User: The target is the archaeal peptide methionine sulfoxide reductase MsrA: MERAVFGGGCFWCVEGAFKQLKGVHSALPGYAGGEDPSPTYESVCRGKTGHAEVVEVMFDAEEISYSTLLEVFFTVHDPTQLNRQGNDIGTQYRSAIYTTSPSQDETAREISKQMQAYWKQPIVTEIAPLSNYHEAEPYHHDYYARNPNQGYCMAVVGPKLRKVRQKHAHLYRQ
The starting binder is a nanobody, numbered sequentially along its chain: QVQLQESGGGLVQAGGSLRLSCAASGSVFGINAMGWYRQAPGKQREFVAISLTRGTFLAGSVKGRFTISRDNAKNTVYLQMNSLEPEDTAVYYCNVLIGYRDYWGQGTQVTVSA

Predicted complex (target, then binder):
């Protein structure tokens, strides 16, 4: 089992993108990349912890590659928006790849360079070793699956996940 | 603790207009979204409209007739309801998303007579 950690705005969106992929064991929302030792959603939202909203993806590298996870990551969000993601403004919503090995760091940088061809504006994704990861409150776990008709989910999460499933349909469990 | 106070409901004839408001107070830092749901007797609560930090989204049944706006300085969201139909009759609930947790108002009755 290998560990990947991604920030791409609201972690409900990112969790939903990875949760049902073949070869993914778990996708759990969290906070990472800042120095605060005891983040909560409230403290992260105030913008002073340094943490990004992230999703920890545990995956079987023999079933799905890290490169494939990166393709899904770059589909689910806009990687050119510095310290925001769409309507969510703040450093906690930044695009980030937190790597768990030198191999992941190399692959992340290579794939990000290739993805630049699809964007007129520069990709601003932070690529750094994973540091100071904290699991988010249980309330946030599997939120979209439990609340698909909630207004934010209908307005923001649903459209992003529909796009991801259309582009990568072959990667998803039934 | 978060308190939500709705106002602006009432009785109106079909074709008329109402403006609802909802003020959020208390621990209101980090509002992700503010919006409105409604529930008619014997029906499930349904989504009406949401105002995100930038941008809005309305249910198809009210698109073109309702608009949503907010005053961030007052933490207040507004629903302008035009061309009201009897089918719009419901209790309208303010919803505020703070820390991605839902907070609900007590509701305000809107009644549209034929």
């Amino acid at each position: 089992m290998e560990r990947a950690v991604f920030g791409g705005g609201c972690f409900w969106c990112v969790e939903g993108a990875f949760k049902q992929l073949k070869g993914v064991h778990s996708a759990l929302p969290g906070y990472a990349g800042g120095e605060d030792p005891s983040p909560t959603y409230e403290s992260v939202c105030r913008g002073k912890t340094g943490h990004a909203e992230v999703v920890e993806v545990m995956f079987d590298a023999e079933e799905i590659s890290y490169s494939t996870l990166l393709e899904v990551f770059f589909t689910v969000h806009d990687p050119t928006q510095l310290n925001r993601q769409g309507n969510d403004i703040g450093t906690q919503y930044r695009s980030a790849i937190y790597t768990t090995s030198p191999s992941q760091d190399e692959t992340a940088r290579e794939i990000s360079k290739q993805m630049q061809a699809y964007w007129k504006q520069p990709i601003v994704t932070e690529i750094a070793p994973l540091s100071n990861y904290h699991e988010a409150e249980p309330y946030h776990h599997d939120y979209y699956a439990r609340n698909p008709n909630q207004g934010y989910c209908m307005a923001v999460v649903g459209p992003k996940l529909r796009k991801v499933r259309q582009k990568h349909a072959h990667l998803y469990r039934q | 603790q978060v308190q939500l106070q709705e106002s602006g409901g009432g009785l109106v004839q079909a074709g008329g207009s109402l403006r609802l408001s909802c003020a959020a107070s208390g621990s209101v830092f980090g509002i992700n979204a503010m919006g409105w749901y409604r529930q008619a007797p014997g029906k499930q609560r349904e989504f009406v409209a949401i105002s995100l930090t930038r941008g809005t989204f309305l249910a198809g049944s009210v698109k073109g007739r309702f608009t949503i706006s907010r005053d961030n300085a007052k933490n207040t969201v507004y629903l302008q309801m035009n061309s009201l139909e009897p089918e719009d009759t419901a209790v309208y609930y303010c919803n505020v998303l703070i820390g991605y947790r839902d907070y609900w108002g007590q509701g305000t009755q809107v009644t549209v007579s034929a």

Advisor: All structures and effects here come from computed predictions of the interface, and none has been confirmed by experiment.

User: The binder's F29 packs on the target's R46, and its L52 on the target's N87 and V156. Would F29Y with L52T be a step backward in predicted binding?

Advisor: Yes, predicted binding worsens sharply, and the starting design remains the incumbent. The variant has no reliable pose, so its contacts are unknown. Both mutations add a hydroxyl to a nonpolar side chain, and either could be responsible.

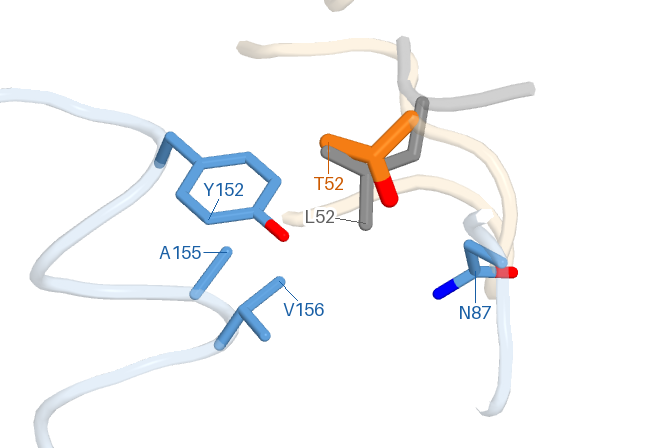
L52T, laid onto the earlier pose near target N87, Y152, A155 and V156, with the old side chain gray, the new one orange and target residues blue. In every panel, a dashed line is a polar contact in that particular model; a bond that most other predictions lack is treated as absent in the text.

User: Would L52Q alone, changing that same CDR2 leucine, likely compromise the binder's hold?

Advisor: Yes, the predicted hold is far weaker, and the mutation is dropped. Again no trustworthy pose emerges. Glutamine probably puts a polar amide where the target, around V156, favors a hydrocarbon.

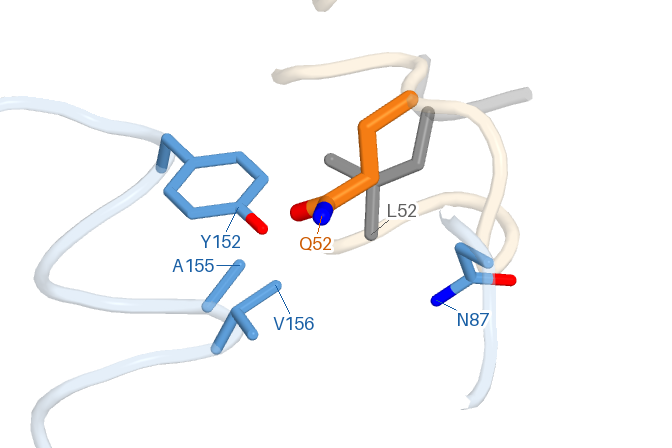
L52Q, laid onto the earlier pose near target N87, Y152, A155 and V156.

User: In CDR3, Y100 packs on the target's C10, W12, Y41, Y93 and Y152, and its backbone hydrogen-bonds to Y139. Is the Y100H variant predicted to bind worse than the incumbent?

Advisor: No, it's predicted to bind better and becomes the incumbent. H100 keeps the packing on C10, W12, Y93 and Y152, without the Y41 packing or the Y139 bond. A ring with a polar nitrogen may suit this aromatic pocket, though the contacts alone don't explain the gain.

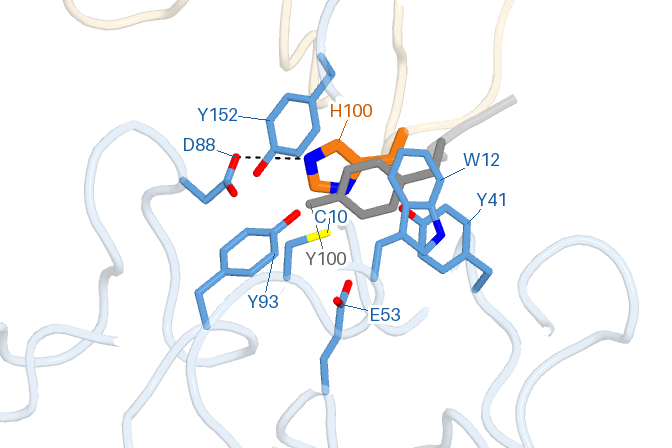
Y100H among target C10, W12, Y41, Y93 and Y152.

User: The binder's D102 hydrogen-bonds to the target's Y143 and Q150. Would D102M be a step backward?

Advisor: No, in the prediction it's more like standing still, so D102 stays. Methionine gives up the hydrogen bonds and packs on Q150. Either the packing compensates, or those bonds contribute little.

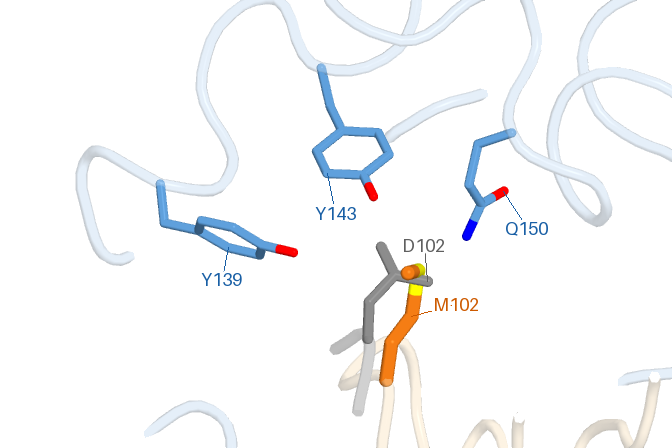
D102M beside target Y139, Y143 and Q150.

User: Would H100W, replacing the histidine against target C10, W12, Y93 and Y152, likely compromise the hold?

Advisor: Unlikely; the predicted hold stays about the same, and H100 is retained. Tryptophan adds packing on the target's Y41 and D88 and a hydrogen bond to E53, while the binder's N32 loses its bond to D88. These changes may cancel. The pocket appears to have room for a large ring, so size alone can't explain histidine's edge over tyrosine.

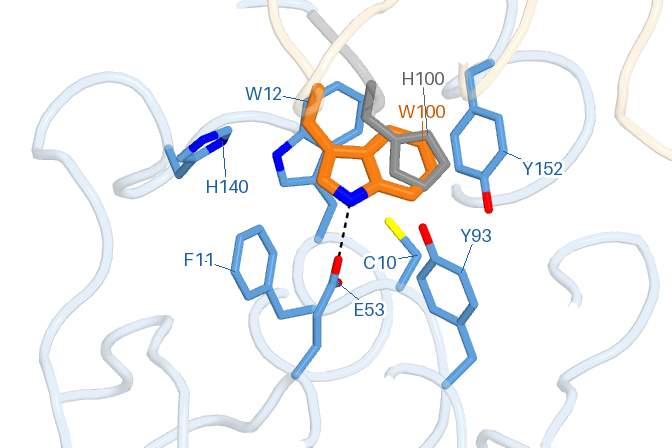
H100W among target C10, W12, E53, Y93 and Y152.

User: The binder's L97 packs on target Y152, and R101 only grazes target Y41 and Y139. Is the variant with L97Q and R101Y predicted to bind worse than the incumbent?

Advisor: Yes, far worse, and neither is kept. It yields no dependable pose. Losing the nonpolar contact with Y152 is a plausible cause, but the new tyrosine could also be to blame.

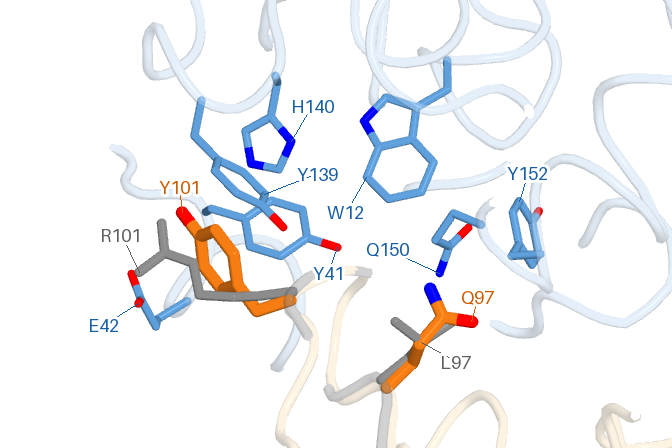
L97Q and R101Y near target W12, Y41, Y139, Q150 and Y152.

User: The binder's F29 rests on target R46, T53 hydrogen-bonds to the backbone of target N87, and G55 brushes N87. Would F29K, T53S and G55P together be a step backward?

Advisor: Yes, predicted binding worsens, so the incumbent stands. K29 finds no lasting contact, perhaps repelled by R46. S53 keeps the hydrogen bond, and both it and P55 pack on N87. The binder's R54 moves away from the like-charged target R84 but loses its backbone bond to N87, possibly because proline reshapes the loop. No single mutation can be blamed.

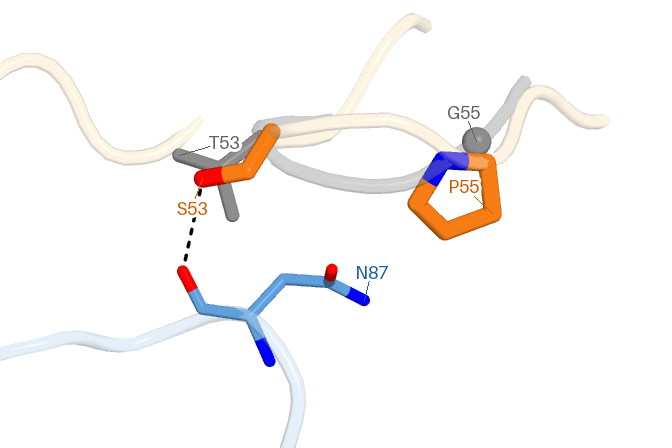
T53S and G55P beside target N87.

User: The binder's I50 packs on target G151 and Y152, T53 bonds to N87's backbone, and L97 leans on Y152. Would I50V, T53V and L97I likely compromise the hold?

Advisor: Yes, the predicted hold weakens greatly, and all are discarded. The complex can't be placed with confidence. Although the mutations look conservative, they remove a hydroxyl that can bond to N87 and reshape the packing around Y152, and any of that could matter.

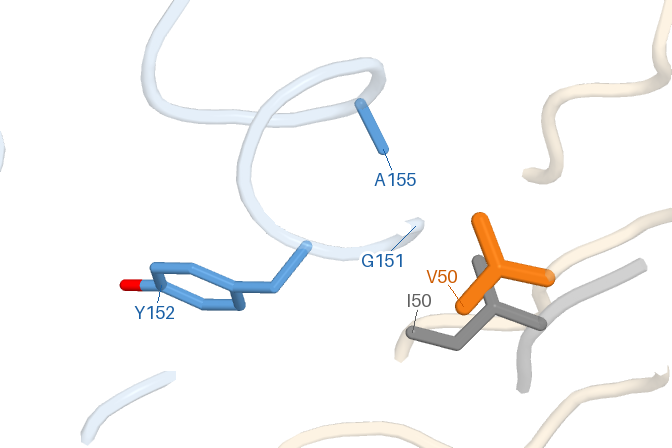
I50V near target G151, Y152 and A155.

User: Take that leucine on target Y152 by itself. Is the L97F variant predicted to bind worse than the incumbent?

Advisor: Yes, worse, so L97 stays. F97 packs on Y152 and also reaches the target's W12, while the binder's H100 trades target Y93 for Y41. The bulkier ring may nudge H100 out of its preferred position, offsetting the added contact.

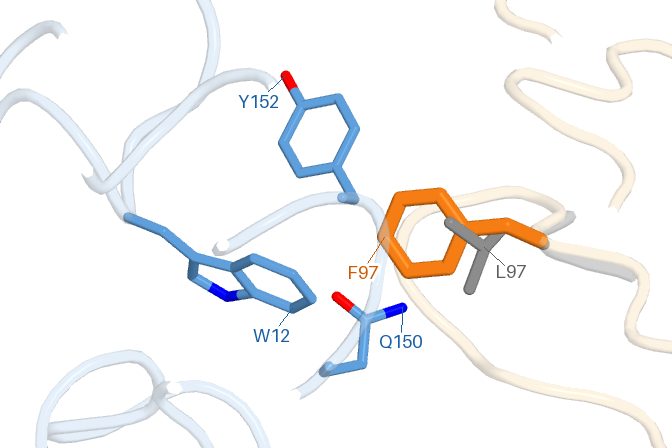
L97F beside target W12, Q150 and Y152.

User: The binder's F57 packs on target M154 and A155, and R101 skims target Y41 and Y139. Would F57T with R101P be a step backward?

Advisor: Yes, a large one in the prediction, and both are dropped. Neither new residue keeps a steady contact. The binder's H100 shifts from target C10 and Y93 toward Y41 and Y139, and N32 loses its bond to target D88. Threonine probably leaves a nonpolar patch uncovered, and proline may distort CDR3, but their effects can't be separated.

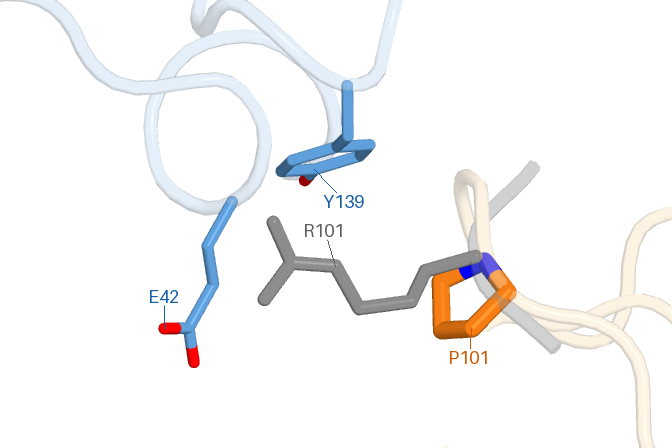
R101P near target E42 and Y139.

User: The binder's G30 has no steady target contact, and I98 only brushes target Y41. Would G30F with I98L likely compromise the hold?

Advisor: Unlikely; the hold is predicted to tighten, and this is the new incumbent. F30 still lacks a stable contact, and L98 only grazes Y41. Elsewhere, the binder's H100 gains a hydrogen bond to target Y152, and N32 loses one to target Y93. The benefit may come indirectly through loop shape, and neither mutation can claim it alone.

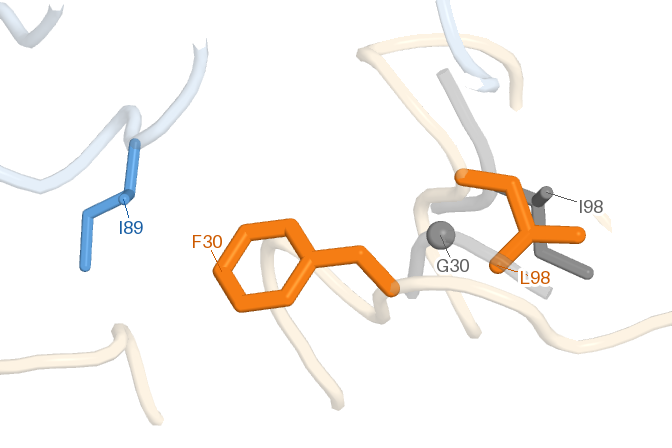
G30F and I98L, with target I89.

User: In this incumbent, F29 packs on target R46 and L52 on target N87. Is the variant with F29Y and L52N predicted to bind worse?

Advisor: Yes, far worse, and it's set aside with no credible pose. The result fits the earlier polar replacements of L52, though F29Y may contribute too.

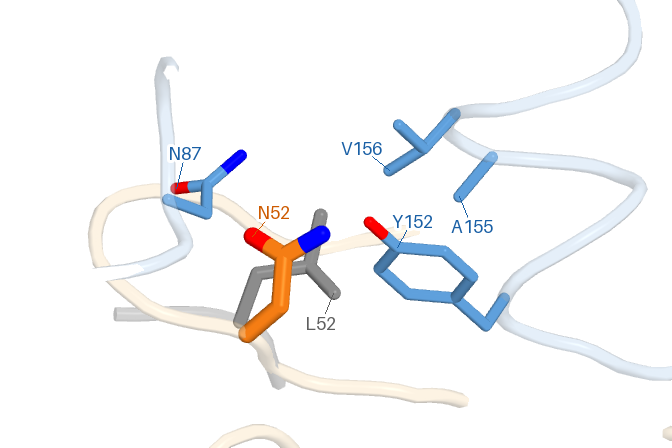
L52N, laid onto the earlier pose near target N87, Y152, A155 and V156.

User: The binder's G55 makes only glancing contact with target N87. Would G55S be a step backward?

Advisor: No, a predicted step forward, and it joins the incumbent. S55 hydrogen-bonds to N87 through both backbone and side chain. A small hydroxyl is a natural partner for this loop asparagine, and the added bonds probably explain the gain.

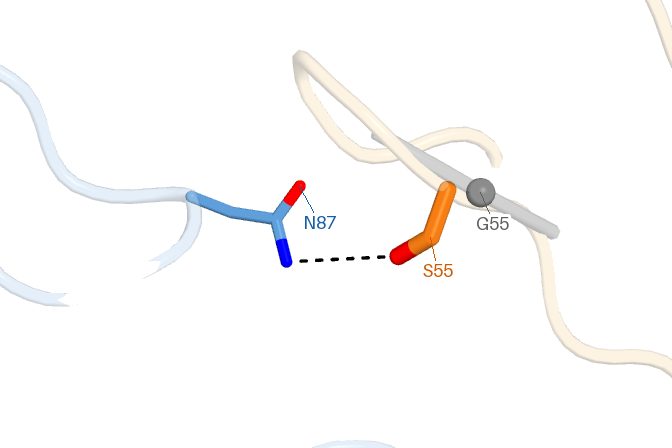
G55S beside target N87.

User: The binder's N32 hydrogen-bonds to target D88, F57 packs on target M154 and A155, and G99 lies loosely by target Y41, C45 and Y93. Would N32K, F57L and G99L likely compromise the hold?

Advisor: Unlikely; the modelled hold tightens, and all three are carried forward. K32 packs on target Y152, L57 still covers M154 and A155, and L99 packs on Y41, E42 and C45. The binder's F30 now meets target Y93. H100 gains packing on target F11 and Y41, while losing C10 and hydrogen bonds to Y41 and D88. Filling the space beside glycine is an appealing explanation, but the credit belongs to the set.

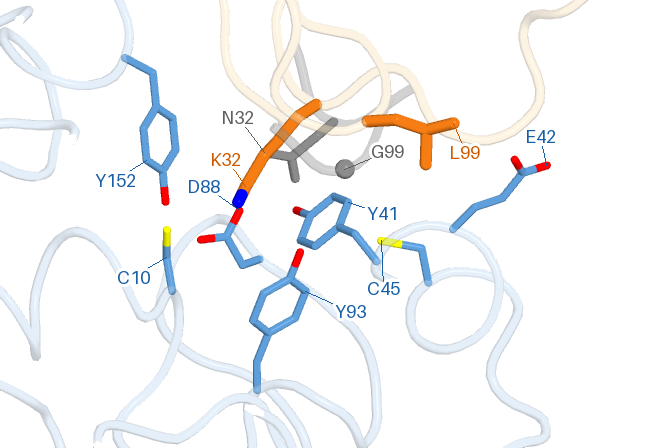
N32K and G99L near target Y41, E42, C45, D88, Y93 and Y152.

User: The binder's L52 now packs on target N87 and Y152. Is the L52P variant predicted to bind worse than the incumbent?

Advisor: Yes, worse, so leucine stays. P52 packs on N87, A155 and V156 but leaves Y152. Despite new contacts elsewhere, the binder's I50 also loses Y152, F47 loses target G151, and T53 loses a bond to N87. Proline preserves a pose where the polar replacements didn't, suggesting that nonpolar character matters here, along with leucine's reach and backbone freedom.

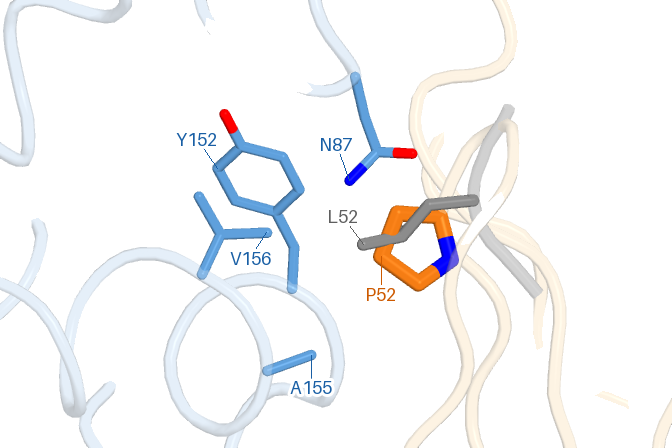
L52P among target N87, Y152, A155 and V156.

User: The binder's R54 sits near the like-charged target R84 and bonds to N87 through its backbone, while L99 packs on target Y41, E42 and C45. Would R54L with L99G be a step backward?

Advisor: Yes, predicted binding worsens, and neither is kept. L54 retains the backbone bond and packs on N87, but G99 only skims target W12 and Y41. The binder's K32 gains a salt bridge with target D88, while T53 loses a bond to N87 and H100 its bonds to target Y41 and Y139. Emptying position 99 may outweigh any relief from charge repulsion, though R54L could carry its own cost.

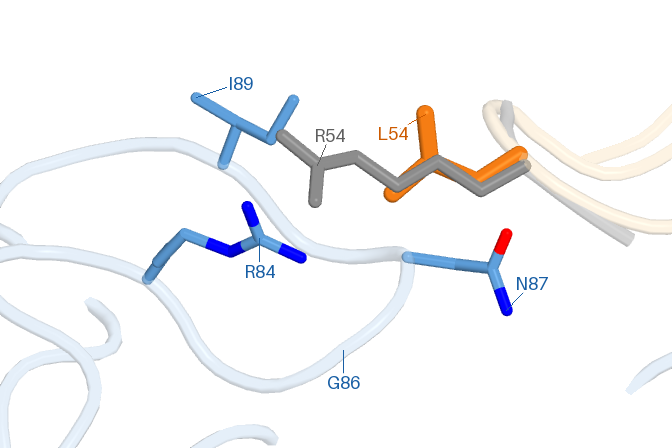
R54L near target R84, G86, N87 and I89.

User: The binder's F30 now packs on target C45 and Y93. Would F30V likely compromise the hold?

Advisor: Yes, the predicted hold is far weaker, and F30 stays. Valine hardly reaches C45 and loses Y93, and the binder's L52 slips off target Y152. A salt bridge between K32 and target D88 doesn't compensate. The large ring seems to have become an important support since it was introduced.

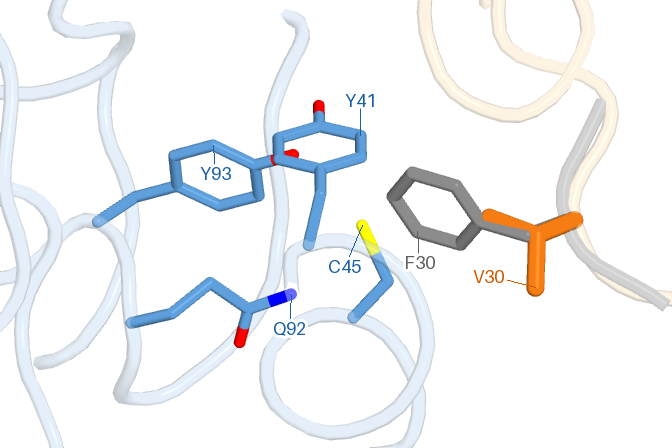
F30V near target Y41, C45, Q92 and Y93.

User: The binder's F30 lies against target C45 and Y93, I50 against G151 and Y152, and D102 hydrogen-bonds to Q150. Is the variant with F30V, I50R and D102S predicted to bind worse than the incumbent?

Advisor: Yes, far worse, with no convincing pose, and the incumbent is unchanged. F30V is already costly alone. Arginine against a snugly packed helix may add to the damage, but its effect and that of D102S remain unresolved.

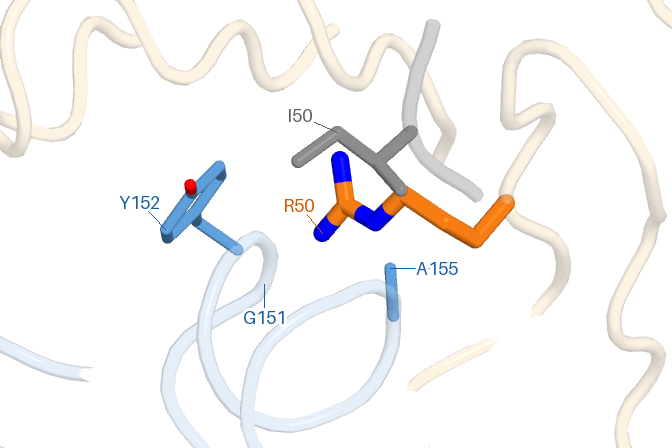
I50R near target G151, Y152 and A155.

User: Which design is best overall?

Advisor: The one carrying G30F, N32K, G55S, F57L, I98L, G99L and Y100H. It is predicted to bind far better than the start, with a confidently modelled interface: QVQLQESGGGLVQAGGSLRLSCAASGSVFFIKAMGWYRQAPGKQREFVAISLTRSTLLAGSVKGRFTISRDNAKNTVYLQMNSLEPEDTAVYYCNVLLLHRDYWGQGTQVTVSA

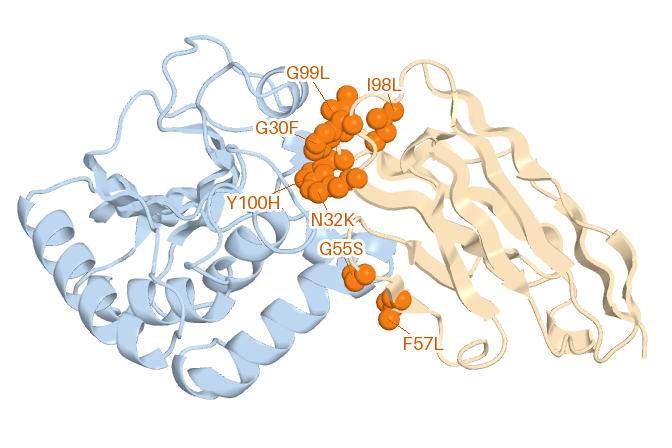
The final complex, with the target pale blue, the binder pale orange and side chains that differ from the start as orange spheres.

User: What does this target want from a binder?

Advisor: The predictions favor nonpolar cover on the target's helical stretch from G151 to V156. The binder's I50, L52, L97 and K32 gather around Y152, framework F47 and L57 lie against M154, and framework Y37 hydrogen-bonds to the backbone of G151. Leucine is the preferred residue among those tried at 52 and 97.

On the target's helix from Y41 to R46, they favor substantial hydrophobic side chains at binder positions 29, 30 and 99, with the clearest evidence for F30, which also reaches target Y93. Position 100 suits histidine or tryptophan in the aromatic pocket around target W12. The target's loop residue N87 favors hydrogen bonds, supplied by the binder's T53, S55 and the backbone of R54. Position 102 appears more tolerant.

The predictions argue against a polar residue or proline at 52, phenylalanine at 97, and shrinking F30 to valine. Changes that strip packing from 57 or 99, or put a charge at 29 or 50, also look unfavorable, though that evidence comes only from combined mutations.